Biochemist: What is the starting design, and how does it sit?

Structural biologist: It is a helical minibinder against a mycothiol-dependent maleylpyruvate isomerase metal-binding domain-containing protein from Chloroflexota. Every structure and binding verdict here comes from computation, not experiment.

Biochemist: The target sequence is: MSDRNELIERLESTVDSGLGYFLGPGRSSDVKIGDWGVWEVLCHMVYWHQATVSGVEAVAAGAGPYLIDGETDEVNDRFIASMAGRSSDELAEEIRGLQSKLSSAVRQMSDPAATVFIRQSGASASALDRVEQITRHWQSHVDELASAG

The starting binder is: MSESERRFRRRLAGAEQAVRVAARQGSSLEWYEQVARQFVRIYAAKGLKPSAGVRAFLELALKLLEGDERRREEIRRMAARLLEEAREMERRAR

Modelled complex:
């Protein structure tokens, strides 16, 4: 099992590198993944961070994990719509803030193996699972967007 | 199975897992209430009685909290309040 700090640092590095794409070549890219352009993918990355931070902070405070309410596609579309009008720079600043919160919250957890996230099907993830999942999620989306362009 | 039934089962599985996690991790009463309200929303969206959602939550929570009589009593009192709210929702839908 990887050390908690190593997993967090890997995610931090991945996010920094990924934002390099979104704030660089991604700004002018017309690439789409399904119905989502680069901006929508970046909004989606904000959601994953926000949901995970919410779950970690709630569990640390004695509440419970983040529970997705609704079908995944509908939740994603609703979140993206809620971000309308925000620039890539504003979204990047939001992600940096959320990453800082996530890093701090996971480092401070007494039990980072506690469940912080639950999907509709009942599939659940610990704080460490979410860190790894978000890392892979960033890598996959950035690779997909950059290679399609 | 219909798409509506499949959606209901997926959402319910998630909410049920939230109760299991809450019992295992010692979540606050406020969190249990949020999950109970999720059961209500899931049942209502399926066209089922909101009160049946509260009862489904209560049955599961009490089973999982066997041996913790203080928390079970807190859950029962919270659920009684939610049942009254759910019954009012049902009356307004008539």
């Amino acid at each position: 099992m990887s050390d908690r700090n190593e997993l967090i640092e890997r995610l931090e590095s991945t996010v920094d590198s990924g934002l390099g794409y979104f704030l660089g070549p991604g700004r002018s890219s017309d690439v789409k993944i399904g119905d989502w352009g680069v901006w929508e993918v970046l909004c989606h990355m904000v959601y994953w961070h926000q949901a995970t931070v919410s779950g970690v902070e709630a569990v640390a405070a004695g509440a419970g994990p983040y529970l997705i309410d609704g079908e995944t596609d509908e939740v994603n579309d609703r979140f993206i719509a809620s971000m309308a009008g925000r620039s890539s720079d504003e979204l990047a600043e939001e992600i940096r803030g959320l990453q800082s919160k996530l890093s701090s919250a996971v480092r401070q957890m007494s039990d980072p193996a506690a469940t912080v996230f639950i999907r509709q099907s009942g599939a659940s993830a610990s704080a460490l699972d979410r860190v790894e999942q978000i890392t892979r999620h960033w890598q996959s989306h950035v690779d997909e967007l950059a290679s399609a362009g | 199975m219909s798409e509506s039934e499949r959606r209901f089962r997926r959402r319910l599985a998630g909410a049920e897992q939230a109760v299991r996690v809450a019992a295992r991790q010692g979540s606050s009463l406020e969190w249990y209430e949020q999950v109970a309200r999720q059961f209500v929303r899931i049942y209502a969206a399926k066209g089922l009685k909101p009160s049946a959602g509260v009862r489904a939550f209560l049955e599961l929570a009490l089973k999982l909290l066997e041996g913790d009589e203080r928390r079970r009593e807190e859950i029962r009192r919270m659920a009684a309040r939610l049942l009254e709210e759910a019954r009012e929702m049902e009356r307004r839908a008539r």

Structural biologist: Binder helix 1 runs from the target's acidic Asp69, Glu71 and Glu74 across its Pro65, Thr115 and Ile118. The following loop meets the backbone of target Gly62 and Ala63, and helix 2 lies along target Ala63 to Asp69.

Biochemist: Binder Arg10, in helix 1, forms a salt bridge with target Glu71, and Arg41, in helix 2, with Asp69. Should Arg10His with Arg41His go into affinity maturation?

Structural biologist: No; predicted binding falls sharply. His10 rests against target Gln120, while His41 finds no steady partner. Short, mostly neutral histidines probably cannot replace those charge pairs.

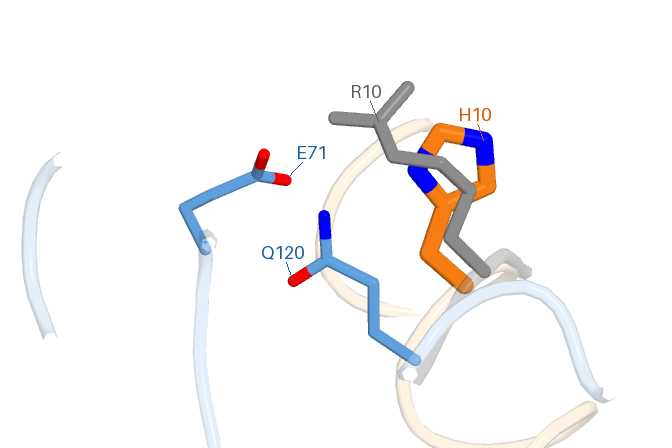
Arg10His near target Glu71 and Gln120, with the old side chain gray, the new orange and the target blue. Here and below, any dashes link polar atoms that lie close in one sampled model; the description keeps to bonds found in a majority of the models.

Biochemist: Binder Arg7 touches target Glu71 and pairs with Glu74; Leu83, in helix 4, has no steady target contact. Would you expect Arg7Lys with Leu83Arg to help?

Structural biologist: Yes, it should help, and this candidate becomes the parent. Lys7 keeps both interactions and Arg83 stays off the interface, so the contacts neither explain the gain nor single out a mutation.

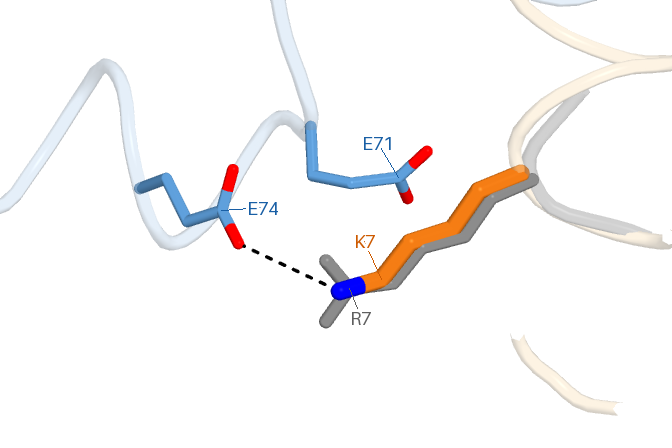
Arg7Lys beside target Glu71 and Glu74.

Biochemist: Lys7 now meets those glutamates, and binder Arg24 hydrogen-bonds to target Thr115. Does Lys7Arg with Arg24Ser enhance affinity?

Structural biologist: No, predicted affinity is diminished. Arg7 makes the same contacts, but Ser24 seems too short to reach Thr115. Either mutation could contribute.

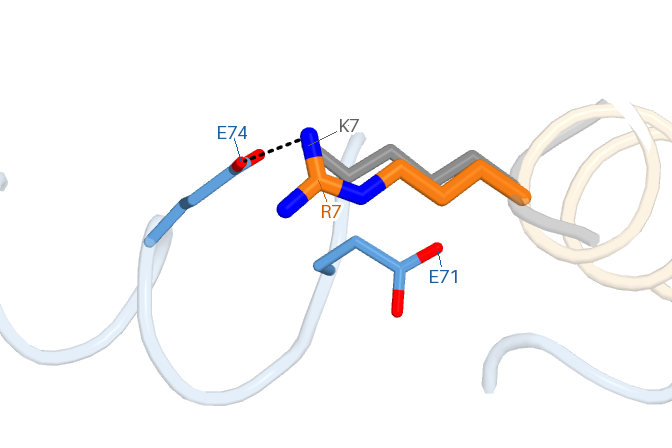
Lys7Arg beside target Glu71 and Glu74.

Biochemist: In the parent, Gln38 of helix 2 hydrogen-bonds to target Asp69, which Arg41 only grazes. Where does Gln38Tyr with Arg41Leu stand?

Structural biologist: Far behind the parent, as modelled. Tyr38 keeps the bond and leans on target Leu67, while Leu41 makes no lasting contact. Added bulk or lost charge near Asp69 could be responsible.

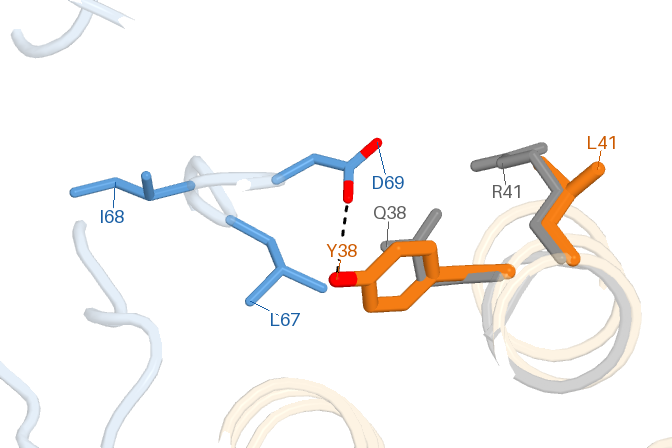
Gln38Tyr and Arg41Leu near target Leu67, Ile68 and Asp69.

Biochemist: Binder Arg10 and Arg11 pair with target Glu71 and Asp69, respectively. Good or bad for binding: Arg10Lys with Arg11Met?

Structural biologist: Bad, by prediction. Both new residues touch target Gln120, and Met11 also meets Gly70, but both salt bridges disappear. Those contacts are probably poor compensation.

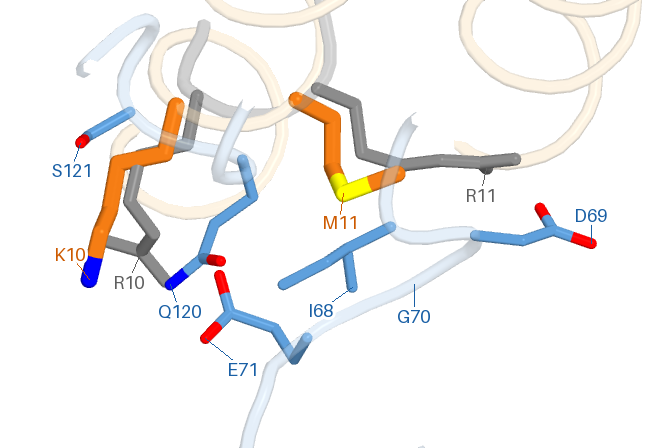
Arg10Lys and Arg11Met near target Asp69, Gly70, Glu71 and Gln120.

Biochemist: Binder Gln17 lies against target Ile118 and Gly122, and loop residue Ser27 hydrogen-bonds to the Ala63 backbone. Would Gln17Arg with Ser27Arg lose grip?

Structural biologist: Yes, its predicted grip loosens greatly. No reliable binding arrangement emerges, so I cannot describe new contacts. Long, charged side chains may suit these uncharged spots poorly.

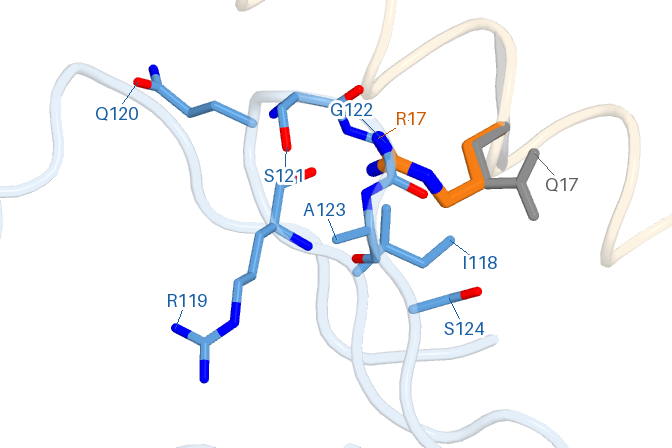
Gln17Arg, laid onto the parent's pose, near target Ile118 through Ser124.

Biochemist: Should Lys7Asn, at the binder position meeting target Glu71 and Glu74, go into maturation?

Structural biologist: No; it is predicted to undermine binding. Asn7 only brushes Glu71 and loses the Glu74 salt bridge, suggesting that length and positive charge matter here.

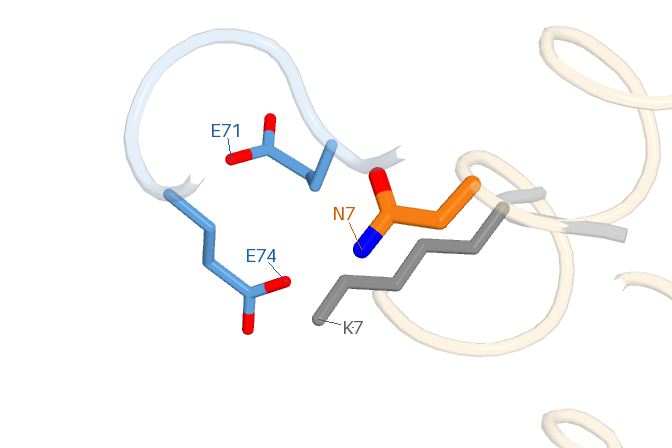
Lys7Asn beside target Glu71 and Glu74.

Biochemist: Ala18, in helix 1, sits at the edge of contact with target Leu67 and Ile118. Would you expect Ala18Thr to help?

Structural biologist: No, it should hinder engagement considerably. Thr18 presses against both, while binder Ala13 loses target Ser121. The branched side chain may wedge the helix away from a snug hydrophobic surface.

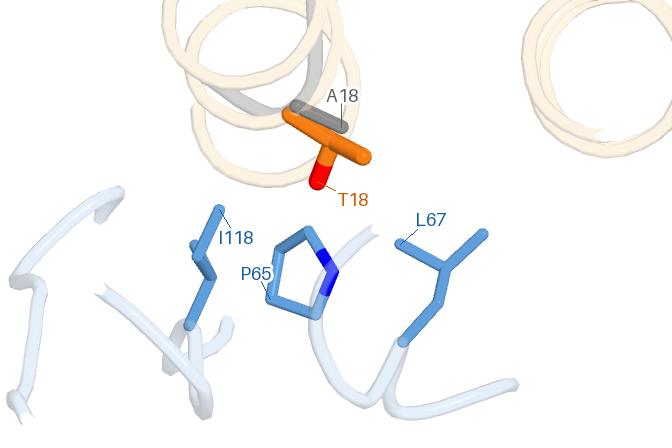
Ala18Thr among target Pro65, Leu67 and Ile118.

Biochemist: In the binder's loop, Ser27 bonds to the target's Ala63 backbone, and Ser28 pairs backbone to backbone with Gly62. Does Ser27Met with Ser28Lys enhance affinity?

Structural biologist: No, computed affinity is greatly diminished. Met27 trades its hydrogen bond for contact with target Ala63 and Gly64; Lys28 keeps the backbone bond and rests on Gly62. Small polar residues may fit this close approach better.

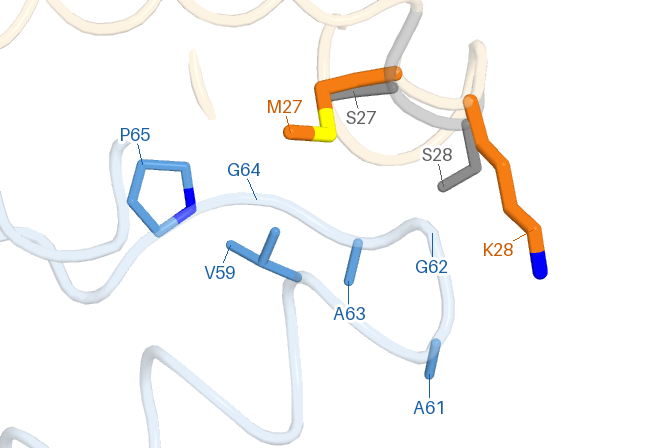
Ser27Met and Ser28Lys near target Gly62, Ala63 and Gly64.

Biochemist: Binder Gln17 touches target Ile118 and Gly122, and Arg24 bonds to Thr115. Where does Gln17Tyr with Arg24Lys stand?

Structural biologist: Far behind the parent in the prediction, with no trustworthy placement on the target. Crowding by the ring is plausible, but the two mutations cannot be separated.

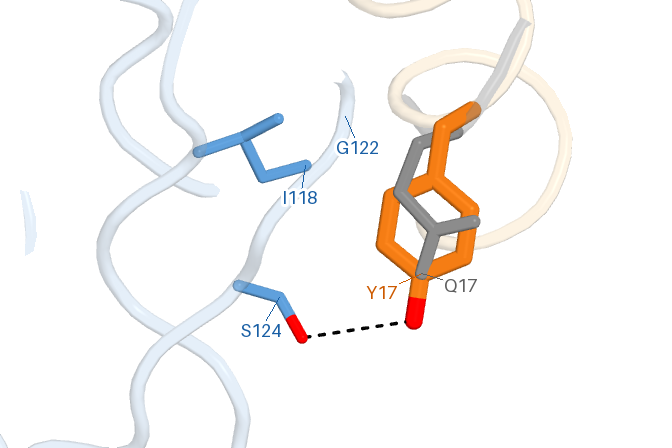
Gln17Tyr near target Ile118, Gly122 and Ser124.

Biochemist: Good or bad for binding: Lys7Phe, replacing the binder's contact with target Glu71 and Glu74?

Structural biologist: The prediction says bad. Phe7 lies against target Gly70 and Glu71 but cannot form a salt bridge. As with asparagine, the missing charge is the likely cost.

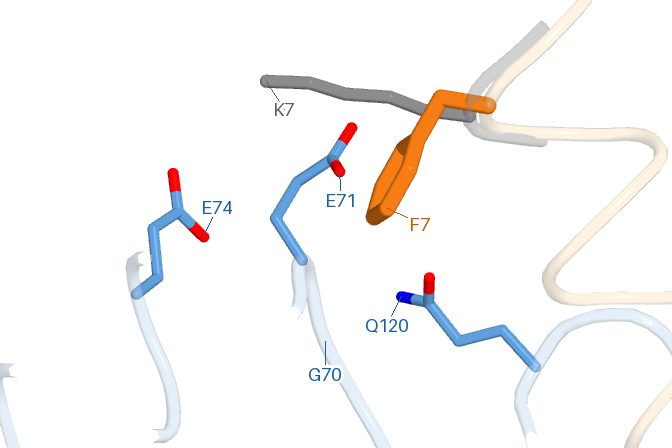
Lys7Phe near target Gly70, Glu71, Glu74 and Gln120.

Biochemist: Binder Arg24 bonds to target Thr115, and Ser28 to the Gly62 backbone. Would Arg24Asn with Ser28Arg lose grip?

Structural biologist: Yes, its modelled grip loosens markedly. Arg28 keeps its bond and adds one to the target's Ala61 backbone, but Asn24 has no steady partner. Lost reach at 24 or bulk at 28 might outweigh that addition.

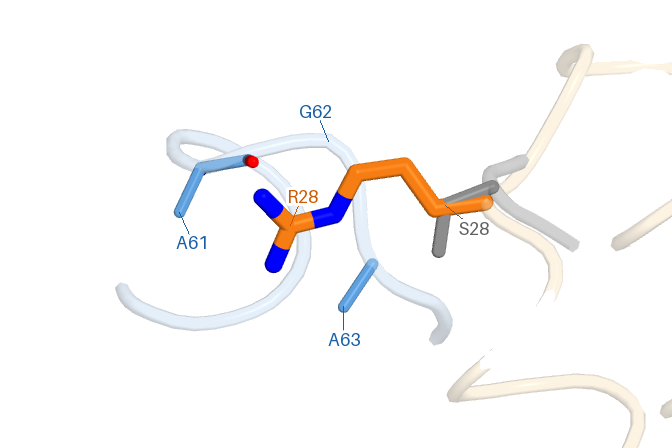
Ser28Arg near target Ala61, Gly62 and Ala63.

Biochemist: Gln25, in helix 1, touches target Ala114 and Thr115 and bonds to the latter's backbone. Should Gln25Ile go into maturation?

Structural biologist: No; predicted binding weakens. Ile25 merely skims target Val59, Ala63 and Gly64. Its own hydrogen bond goes, along with binder Arg24's to Thr115 and Gln38's to Asp69, so glutamine probably helps seat the binder.

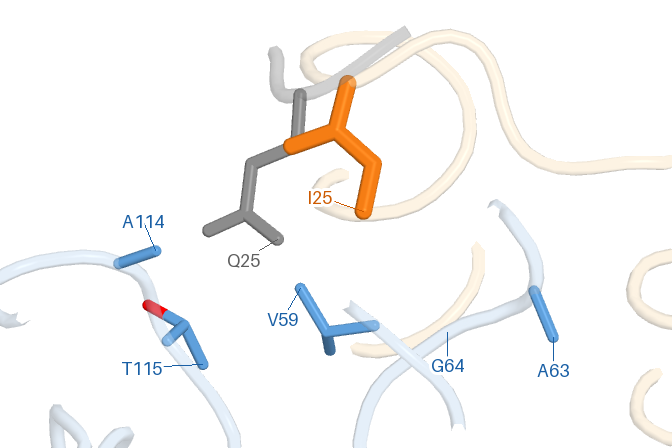
Gln25Ile near target Val59, Ala63, Gly64, Ala114 and Thr115.

Biochemist: Binder Val21 nestles among target Pro65, Thr115 and Ile118, while Ser28 bonds to Gly62. Would you expect Val21Ile with Ser28His to help?

Structural biologist: No, it should hinder engagement badly. Both positions keep their partners, but binder Arg24 and Gln25 lose their hydrogen bonds to Thr115. Extra bulk at either site may shift helix 1.

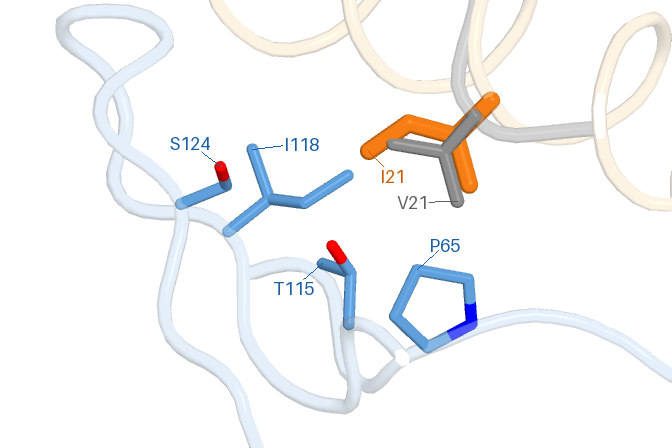
Val21Ile among target Pro65, Thr115 and Ile118.

Biochemist: Trp31, in helix 2, covers target Ala63, Gly64 and Pro65. Does Trp31Tyr enhance affinity?

Structural biologist: Yes, predicted affinity is enhanced, making this the new parent. Tyr31 covers the same residues and hydrogen-bonds to the Pro65 backbone, while binder Gln38 moves its bond from target Asp69 to the Leu67 backbone. A ring tipped with a hydroxyl likely suits this loop's exposed backbone.

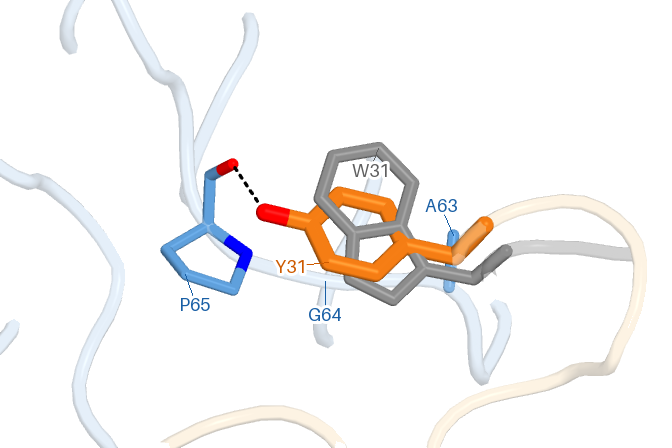
Trp31Tyr against target Ala63, Gly64 and Pro65.

Biochemist: In this parent, Gln17 touches target Ile118 and Gly122 and bonds to Ser124; Arg41 pairs with Asp69. Where does Gln17Leu with Arg41Phe stand?

Structural biologist: Far behind, by prediction. Leu17 keeps the packing without the hydrogen bond, Phe41 hardly reaches Asp69, and binder Arg11 loses its salt bridge there too. Removing polar partners probably costs more than these hydrophobic groups return.

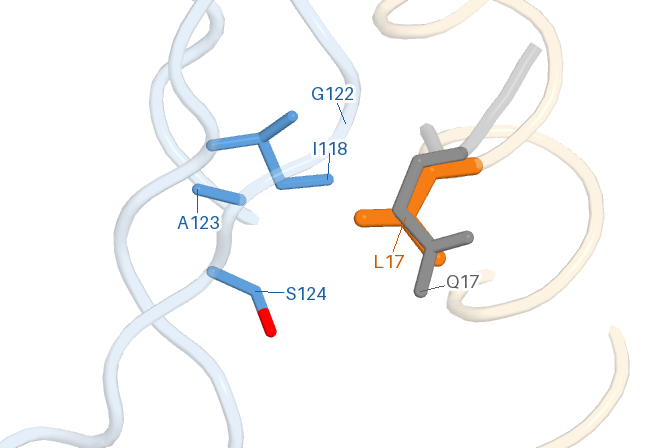
Gln17Leu near target Ile118, Gly122 and Ser124.

Biochemist: Which design comes out best overall?

Structural biologist: The one carrying Arg7Lys, Leu83Arg and Trp31Tyr, which is predicted to bind far better than the start, with a confidently modelled interface. Its sequence is: MSESERKFRRRLAGAEQAVRVAARQGSSLEYYEQVARQFVRIYAAKGLKPSAGVRAFLELALKLLEGDERRREEIRRMAARLREEAREMERRAR

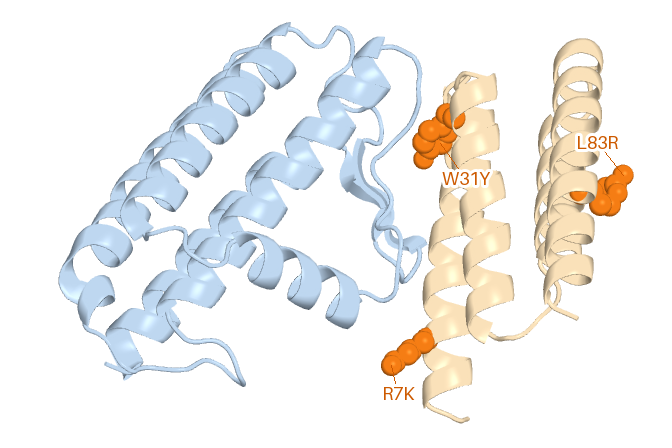
The final complex, with the target pale blue, the binder pale orange and side chains differing from the start as orange spheres.

Biochemist: What does this target want from a binder?

Structural biologist: The predictions favor positive side chains facing its acidic patch: Lys7 by target Glu71, although its Glu74 salt bridge comes and goes, and Arg11 and Arg41 at Asp69. In the middle, they favor compact Ala18 and Val21 near target Ile118, flanked by Gln17 bonding to Ser124 and Gln25 to the Thr115 backbone. Along the target's Gly62 to Leu67 stretch, they favor backbone hydrogen bonds from Ser27, Ser28, Tyr31 and Gln38, with the tyrosine ring covering Pro65.

They argue against neutralizing those charges, enlarging the middle or loop residues, and trading hydrogen bonds for hydrophobic contact; Arg10 and Arg24 also seem worth keeping. The evidence is firmest at binder positions 7, 18, 25 and 31, where mutations appear alone.